Side-chain swaps in a minibinder against a small ubiquitin-like protein

The binder covers a patch of a eukaryotic small ubiquitin-like protein where an exposed β-strand runs beside a helix. Phenylalanines and aliphatic side chains give this surface a nonpolar middle, with lysines and an arginine close by.

The target sequence is: MENTKEEPGVNGEAPVKDEHINLKVKNQGGGEVFFKIKRSTPLKKLMEAYCQRQGLNYASCRFLFDGVRVKEDATPNQLGMENEDVLDCALMQTGGSF

The 73-residue starting binder is: SPPDPDKITEEQLDRIIALLNKEMGKDFRAEYEKFKAEKGSKDPRNDFVFYLMDKHEDKMLKIQAEVFKYPNQ

Folding the sequences together gives this model.
């Protein structure tokens, strides 16, 4: 396989357009941040980076995709995420079980 | 919402480079110019960001959270 075929859209011999996706993280205060991330990268890395930048404690946050809590070892591939999908970040409070 | 999350603006790239230079003590502006010259990319800003994601994933994720934080800087 020749690496000189790294042109966009070359099927099977170049990066598929799905290797990286853009994800958006939204919080309860209306803030939005988007990330470029590999489909194979554990979402923990993204969630930690988001919390650090927002001044949030990662352990105090929960992240939801389609209303389901995201496990830290999950990857975009495992969750079937697509480009421009949204993670919702919410603080876990004493009464946050509701 | 951003008009096109697949497009890296010159301002965003400038900020990424500045933050990486500060973090790593290197000249990533020079690396970008070398990258453009060597690759001949049609979208060199976007391709360079992906190149940096490959080499410096953890640092790049932190930087993206700062740079792509709409619209606070």
């Amino acid at each position: 396989m020749e690496n000189t075929k790294e042109e966009p859209g070359v099927n099977g011999e170049a990066p598929v357009k799905d290797e990286h996706i853009n994800l958006k993280v939204k919080n309860q205060g209306g803030g939005e941040v988007f990330f470029k991330i590999k489909r194979s990268t554990p979402l923990k890395k993204l969630m930690e980076a988001y919390c650090q930048r927002q001044g949030l404690n990662y352990a105090s946050c929960r992240f939801l995709f389609d209303g389901v809590r995201v496990k830290e070892d999950a990857t975009p591939n495992q969750l079937g995420m697509e480009n421009e999908d949204v993670l919702d970040c919410a603080l876990m409070q004493t009464g946050g079980s509701f | 919402s951003p008009p096109d999350p697949d497009k890296i603006t010159e301002e965003q790239l400038d900020r990424i480079i500045a933050l990486l230079n500060k973090e790593m003590g290197k000249d990533f502006r020079a690396e970008y110019e070398k990258f453009k010259a060597e690759k001949g990319s049609k979208d060199p800003r976007n391709d360079f960001v992906f190149y940096l994601m490959d080499k410096h994933e953890d640092k790049m994720l932190k930087i993206q959270a700062e740079v792509f934080k709409y619209p606070n800087q």

At the outset, the binder's fourth helix lies against the target's strand and helix, and the loop after it forms backbone hydrogen bonds with target E32 and F34. Its third helix and N-terminal loop meet around target K36.

All structures and outcomes here come from computation, and none from experiment. Each mutant is compared with the parent sequence, meaning the best design up to that point. Residues belong to the binder unless identified as the target's.

1. What happens with D54Y/D58Y/K69R? This mutant is expected to reduce affinity sharply. In the parent sequence, D54 and D58 form salt bridges with target K38 and K45, respectively, and K69 rests on target V33. The mutant has no reliably predicted binding position. Removing acidic partners from the target's lysines is a plausible cause, although the swaps cannot be judged separately.

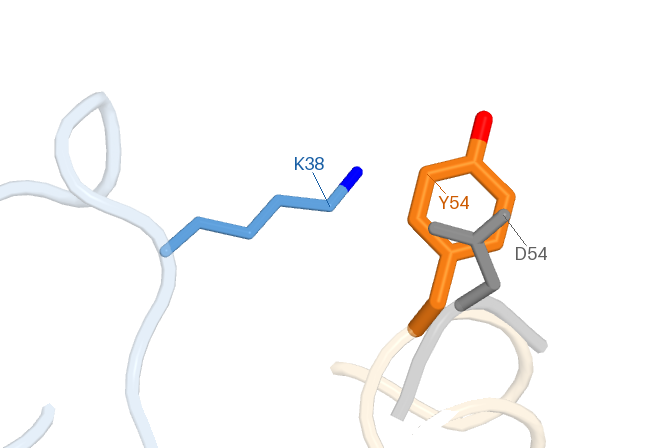
D54Y near target K38, overlaid on the earlier pose, with the old side chain gray, the new one orange and the target residue blue. Only one of the repeated predictions is pictured each time, with dashes for its possible hydrogen bonds; the description keeps to bonds found in a majority of the models.

2. How does F68L fare? It is predicted to reduce affinity. F68 both pairs its backbone with target F34 and packs against that residue, whereas leucine only grazes it. Leucine has the same backbone groups, so the loss suggests that the aromatic ring helps hold this loop against the target's strand.

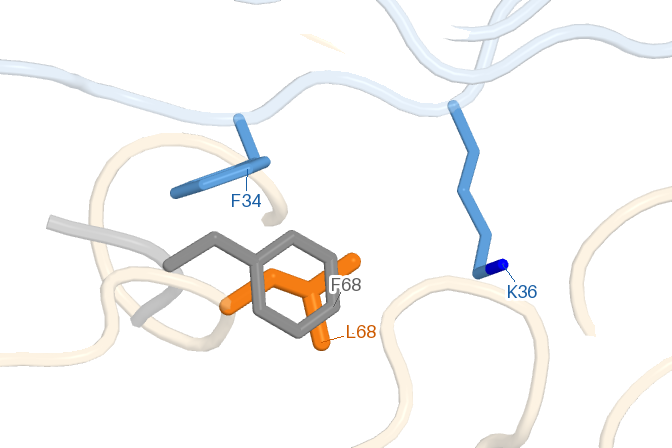
F68L beside target F34 and K36.

3. What does D6F do? The swap is expected to enhance affinity greatly, and the mutant becomes the parent sequence. D6 offered a hydrogen bond to target N22. F6 lies against target N22, F34 and E84, and its backbone hydrogen-bonds to target K36. Neighboring P5 gives up its contacts with target N22 and K36, while F50 gains target I37. The ring probably covers this patch better, and removing a negative charge near target E84 may also help.

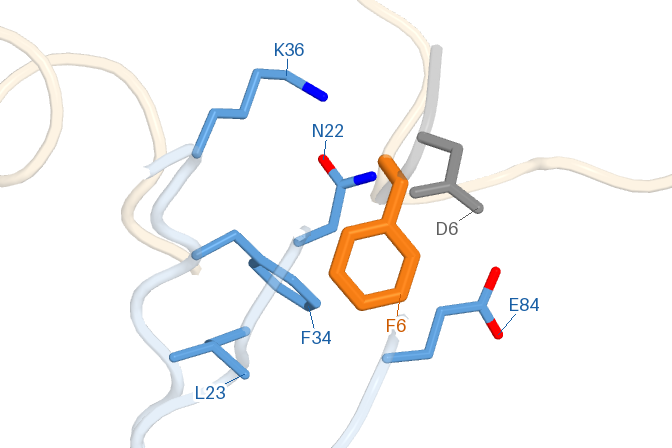
D6F among target N22, F34, K36 and E84, with the old binder overlaid on the new pose.

4. What comes of F50R/D54V/N72D? Affinity is expected to fall steeply. In the parent sequence, F50 sits against target H20, K36 and I37, D54 skims target K38, and N72 hydrogen-bonds to the backbone of target G29 while touching target G30. No dependable complex emerges for the mutant. Arginine beside target K36 could be repelled, but the other swaps may share the blame.

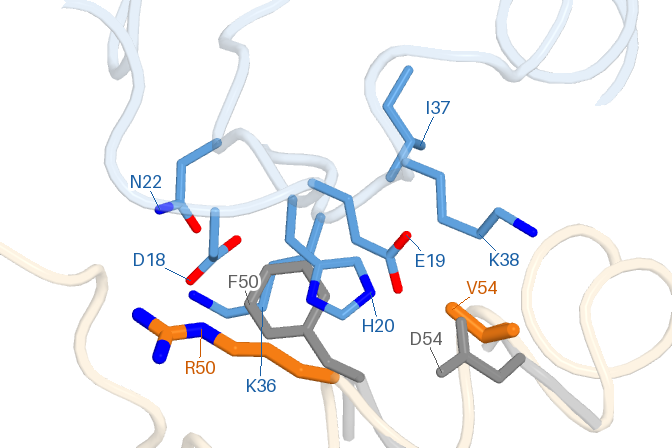
F50R/D54V overlaid on the earlier pose, near target H20, K36, I37 and K38.

5. How does F50A/M53F/K62Q compare? A large reduction in affinity is predicted. The swaps alter F50 on target H20, K36 and I37, M53 on target I37, and K62 on target Q52, and the resulting binder cannot be placed with confidence. Shrinking one side chain while enlarging its neighbor may spoil the third helix's fit, though no swap is isolated here.

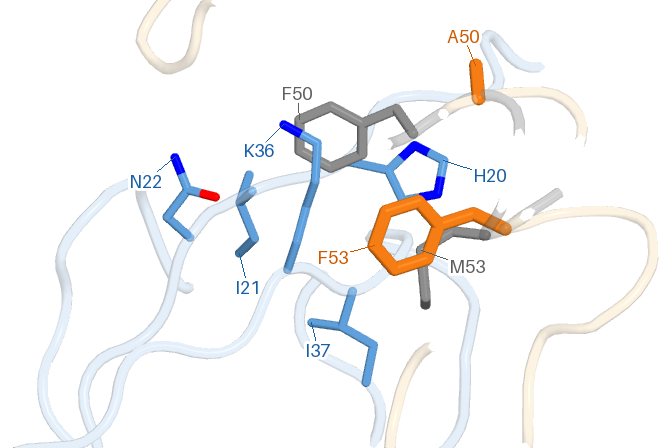
F50A/M53F with target H20, I21, K36 and I37.

6. What is the effect of F6N/K22E/F50D? Together they are expected to reduce affinity. N6 hydrogen-bonds to target N22 and K36 but lacks the ring's packing. D50 stays against target H20 and K36, adding a salt bridge to the latter, while I8 and F68 lose touch with that lysine. Position 22 has no lasting target contact before or after. The new polar bonds apparently fail to repay the lost packing.

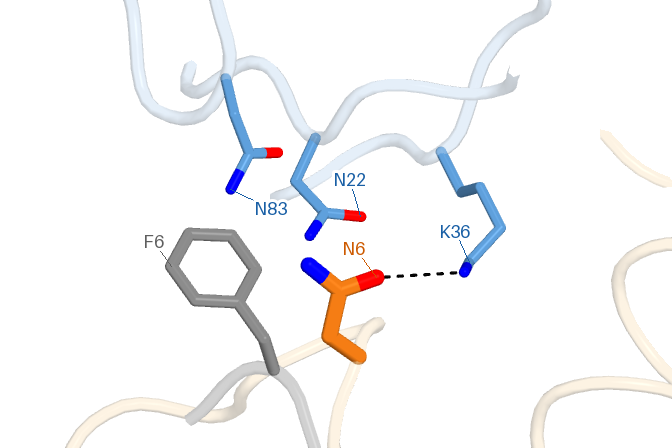
F6N near target N22, K36 and N83, with the old binder overlaid on the new pose.

7. What does L61F change? It is expected to reduce affinity. L61 sits against target F35 and K45, and phenylalanine extends this to target I37, T41 and L46. Elsewhere, D58 gains packing against target K45, and F50 loses target I37. The ring may crowd the site, so touching more of the target need not mean fitting it better.

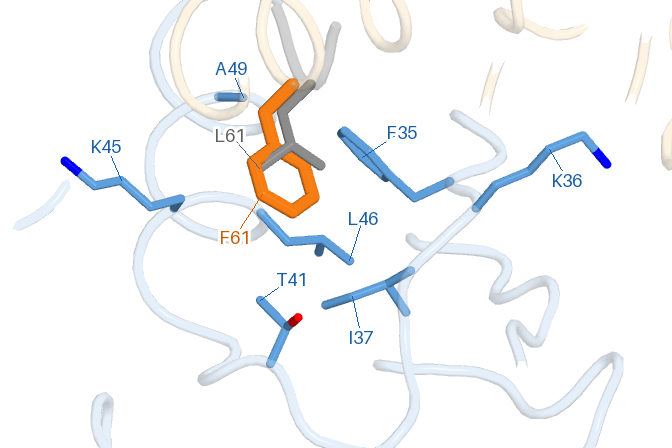
L61F among target F35, I37, T41, K45 and L46.

8. How does the binder respond to I8S? Its predicted affinity is greatly reduced. I8 leans on target K36, and with serine the model finds no convincing arrangement of the two proteins. Lysine has a long nonpolar stem beneath its charge, which a small polar side chain is probably unable to cover.

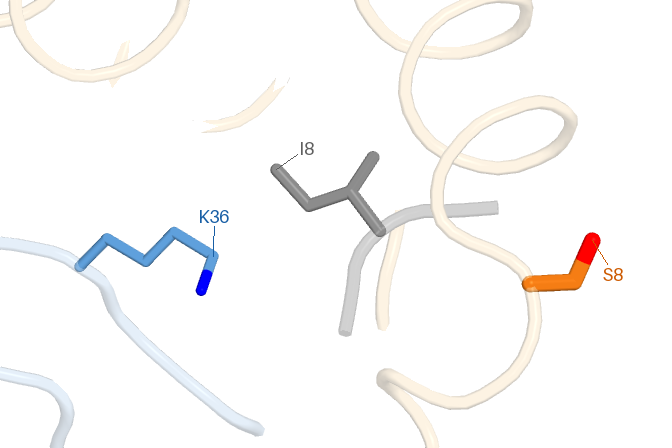
I8S beside target K36, overlaid on the earlier pose.

9. What about D58A/L61E/F68R? This mutant is expected to reduce affinity severely. It removes the acid paired with target K45, the leucine against target F35 and K45, and the ring against target F34 and K36. Its own contacts are too uncertain to describe. Placing charges at nonpolar packing sites is likely costly, but their share is unknown.

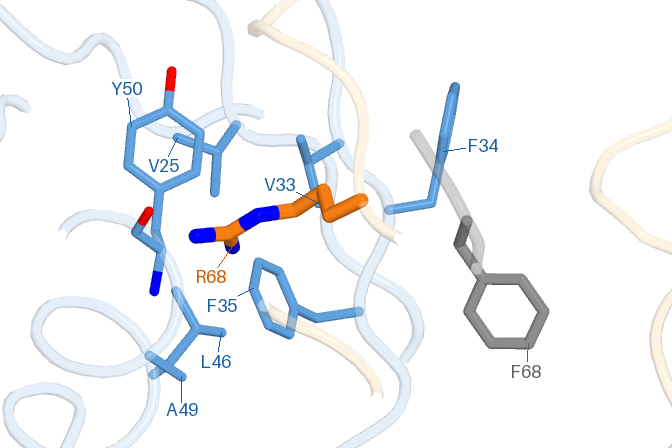
F68R overlaid on the earlier pose, near target V33, F34 and F35.

10. What follows from L61M? Reduced affinity is predicted. Methionine keeps contact with target K45 and reaches target I37 and L46, but leaves target F35. As with phenylalanine, being nonpolar is not enough, and leucine's compact, branched shape seems to suit this space better.

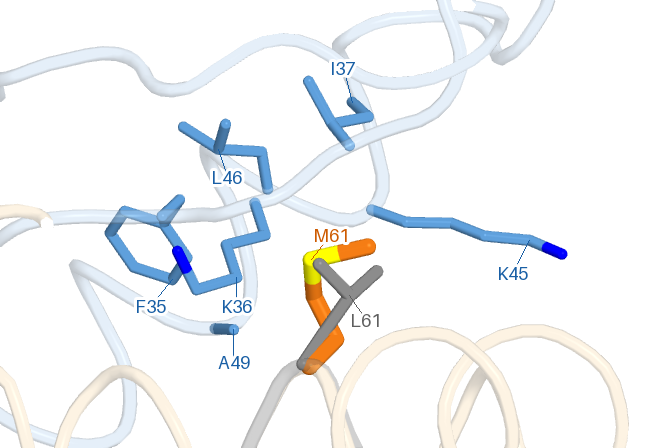
L61M among target F35, I37, K45 and L46.

11. How does K69A fare? It is expected to enhance affinity, and it joins D6F in the parent sequence. Lysine and alanine both merely brush target E32 and V33, so the contacts do not explain the gain. One possibility is that it helps to remove a positive charge near target R53.

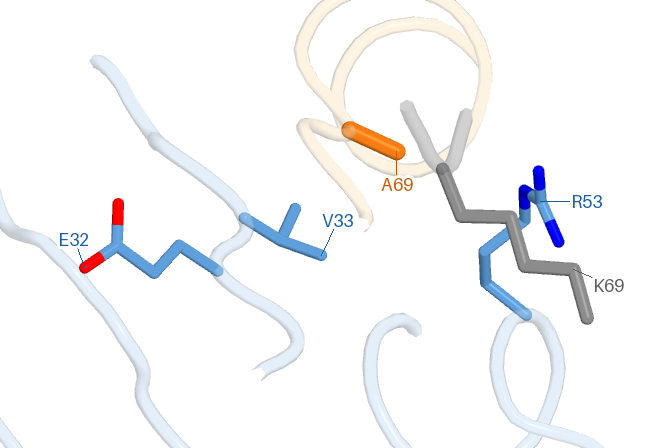
K69A near target E32, V33 and R53.

12. What does L61F do alongside A69? Again it is expected to reduce affinity. Leucine here packs against target K45, and the ring adds target F35, I37, T41 and L46. Although N72 gains target G30, F6 loses its backbone bond to target K36, F50 leaves target I37, and E57 loses its salt bridge to target K45. The extra bulk appears to unsettle other parts of the interface.

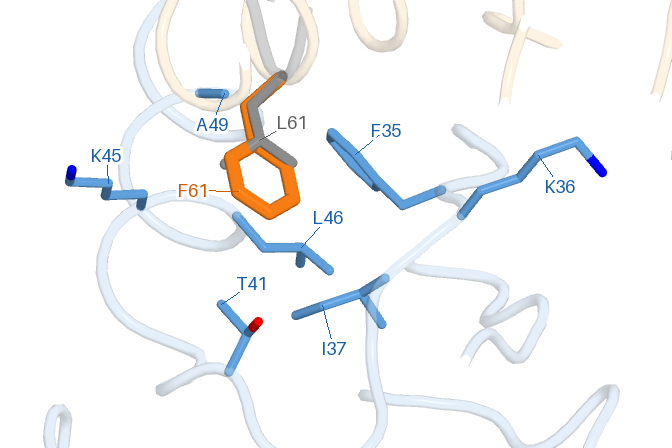
L61F with target F35, I37, K45, L46 and A49.

13. What happens with I8V/I16V/A69Y? Enhanced affinity is predicted, and all three swaps enter the parent sequence. V8 preserves the packing against target K36, and position 16 still has no stable target contact. Y69 lies against target G31, V33 and R53, where alanine hardly reached the surface. F50 shifts from target I37 to I21 and D54 gains a hydrogen bond to target H20, while E57 loses its salt bridge to target K45 and E66 its packing on target R53. Tyrosine's added coverage is a plausible explanation, but it is not tested alone.

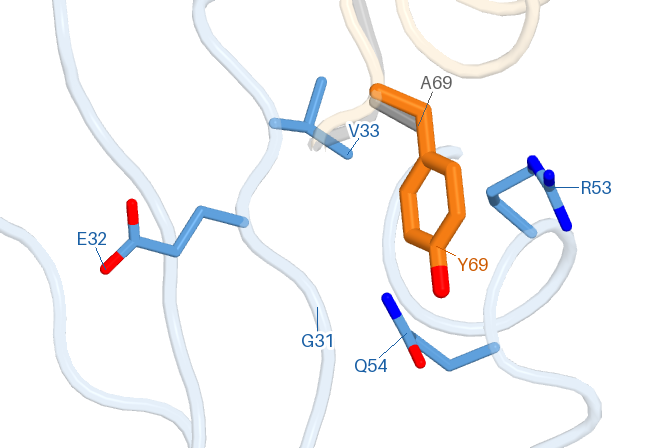
A69Y beside target G31, V33 and R53.

14. How does F6K compare? Affinity is expected to stay about the same, and the parent sequence keeps F6. Lysine retains the backbone bond to target K36 and the packing against target E84, and trades contact with target N22 and F34 for a salt bridge to that glutamate. Contacts at F50, D54 and F68 also change. Charge pairing seems able to make up for the missing ring.

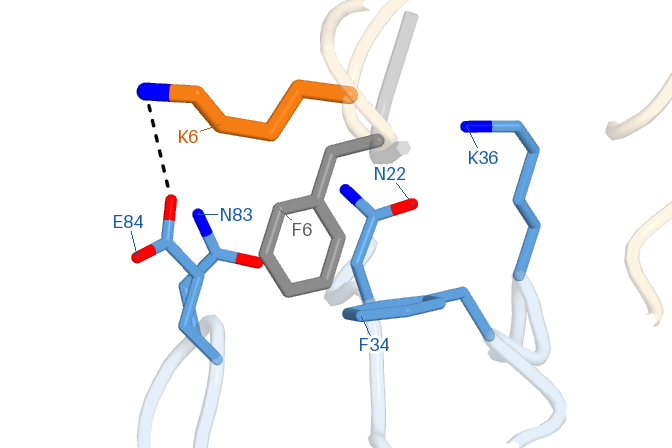
F6K among target N22, F34, K36 and E84.

15. What comes of F6R/E57D/E66R? The combination is expected to reduce affinity greatly. R6 forms a salt bridge with target E84 but lacks the packing and backbone bond of F6, and V8 leaves target K36. Position 57 exchanges a hydrogen bond to target T41 for a salt bridge to target K45. R66 scarcely meets target R53, with which E66 formed a salt bridge. Repulsion there and a looser N-terminal loop could both contribute.

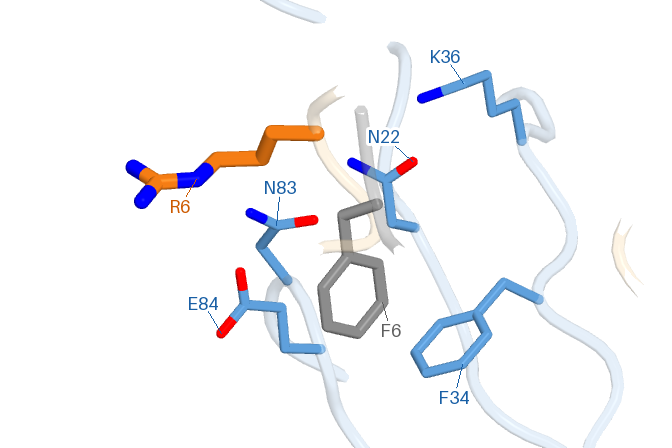
F6R near target N22, F34, K36 and E84.

16. What is the effect of M53W? Predicted affinity drops steeply. M53 rests on target I37, and the tryptophan mutant yields no trustworthy binding geometry. A large, rigid ring system probably cannot fit where the slender methionine does.

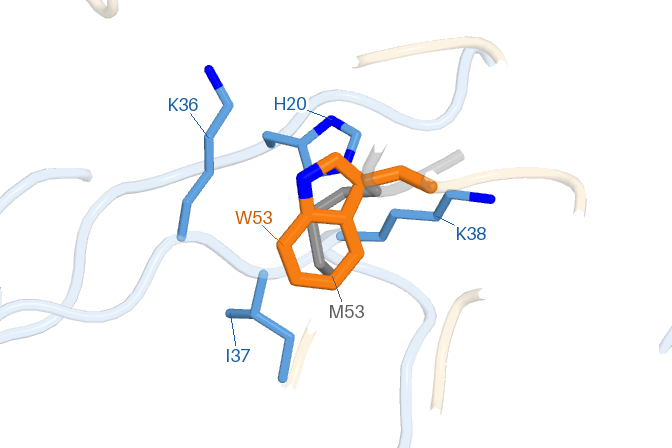
M53W with target H20, K36, I37 and K38.

17. What does E66D do? It is expected to leave affinity essentially unchanged, so E66 stays. Both acids form a salt bridge with target R53, which suggests that charge matters more than side-chain length here.

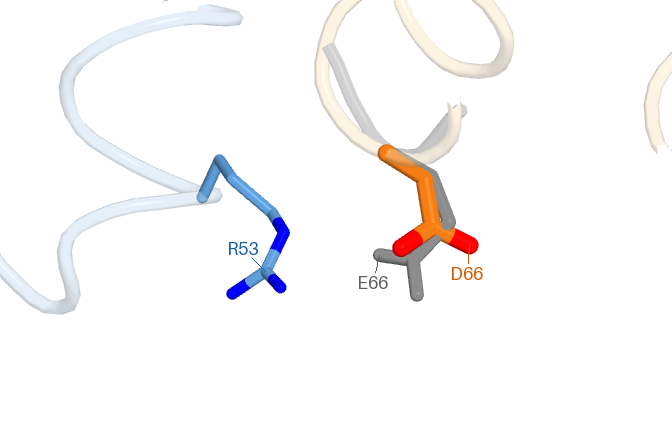
E66D beside target R53.

18. How does the binder respond to K42E/N46W/D54F? A major reduction in affinity is expected. K42 has no persistent target contact, but N46 and D54 hydrogen-bond to target K36 and H20, respectively. The mutant's placement is unresolved. Bulky rings in place of these small polar groups may break the bonds and crowd the third helix's face, though the individual effects are unknown.

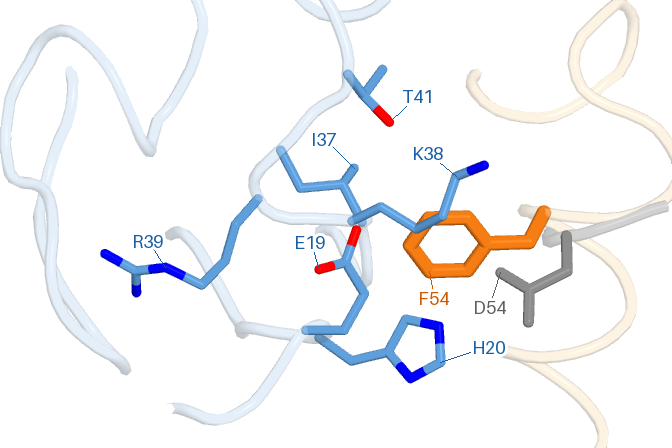
D54F overlaid on the earlier pose, near target H20, I37, K38 and T41.

19. What about F6A/D54A/L61A? This mutant is expected to reduce affinity sharply. With the ring gone, A6 only grazes target N22 and E84. A54 loses the hydrogen bond to target H20, and A61 gives up target F35, K45 and L46 for a faint touch on target A49. M53 and F68 also lose their packing against target I37 and F34, respectively. Trimming these side chains together appears to loosen the whole interface.

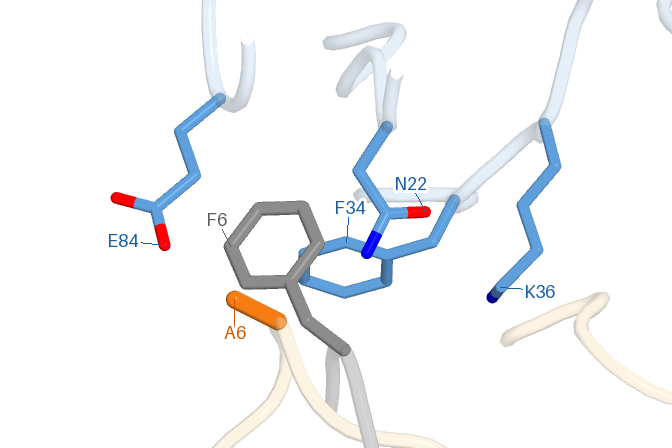
F6A with target N22, F34, K36 and E84.

The best design overall is mutant 13, which carries D6F/I8V/I16V/K69Y relative to the start. Its interface is modelled with confidence, and its swaps together are expected to enhance affinity greatly over the starting binder.

Its sequence is: SPPDPFKVTEEQLDRVIALLNKEMGKDFRAEYEKFKAEKGSKDPRNDFVFYLMDKHEDKMLKIQAEVFYYPNQ

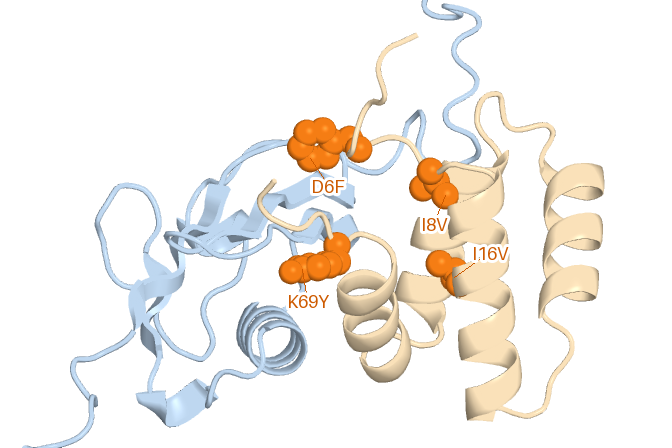
The whole final complex, with the target pale blue, the binder pale orange and the side chains that differ from the start as orange spheres.

What does this target want from a binder? The predictions favor well-fitted nonpolar side chains along its exposed strand. These are phenylalanine at 68 against target F34, isoleucine or valine at 8 and phenylalanine at 50 against target K36, methionine at 53 on target I37, and leucine at 61 between target F35 and K45. Position 6 does best with phenylalanine across target N22, F34 and E84, or with lysine paired to that glutamate. At 69, alanine is preferred to lysine, and tyrosine is part of the best combination.

Around this core, the favored designs keep the backbone pairing of F68 and Y70 with the target's strand, small polar residues at 46 and 54, and acids at 58 and 66 facing target K45 and R53. The predictions argue against aspartate at 6, serine at 8, tryptophan at 53, phenylalanine or methionine at 61, and leucine at 68. They also disfavor combinations that put charges at 50, 61 or 68, or that strip several interface side chains at once.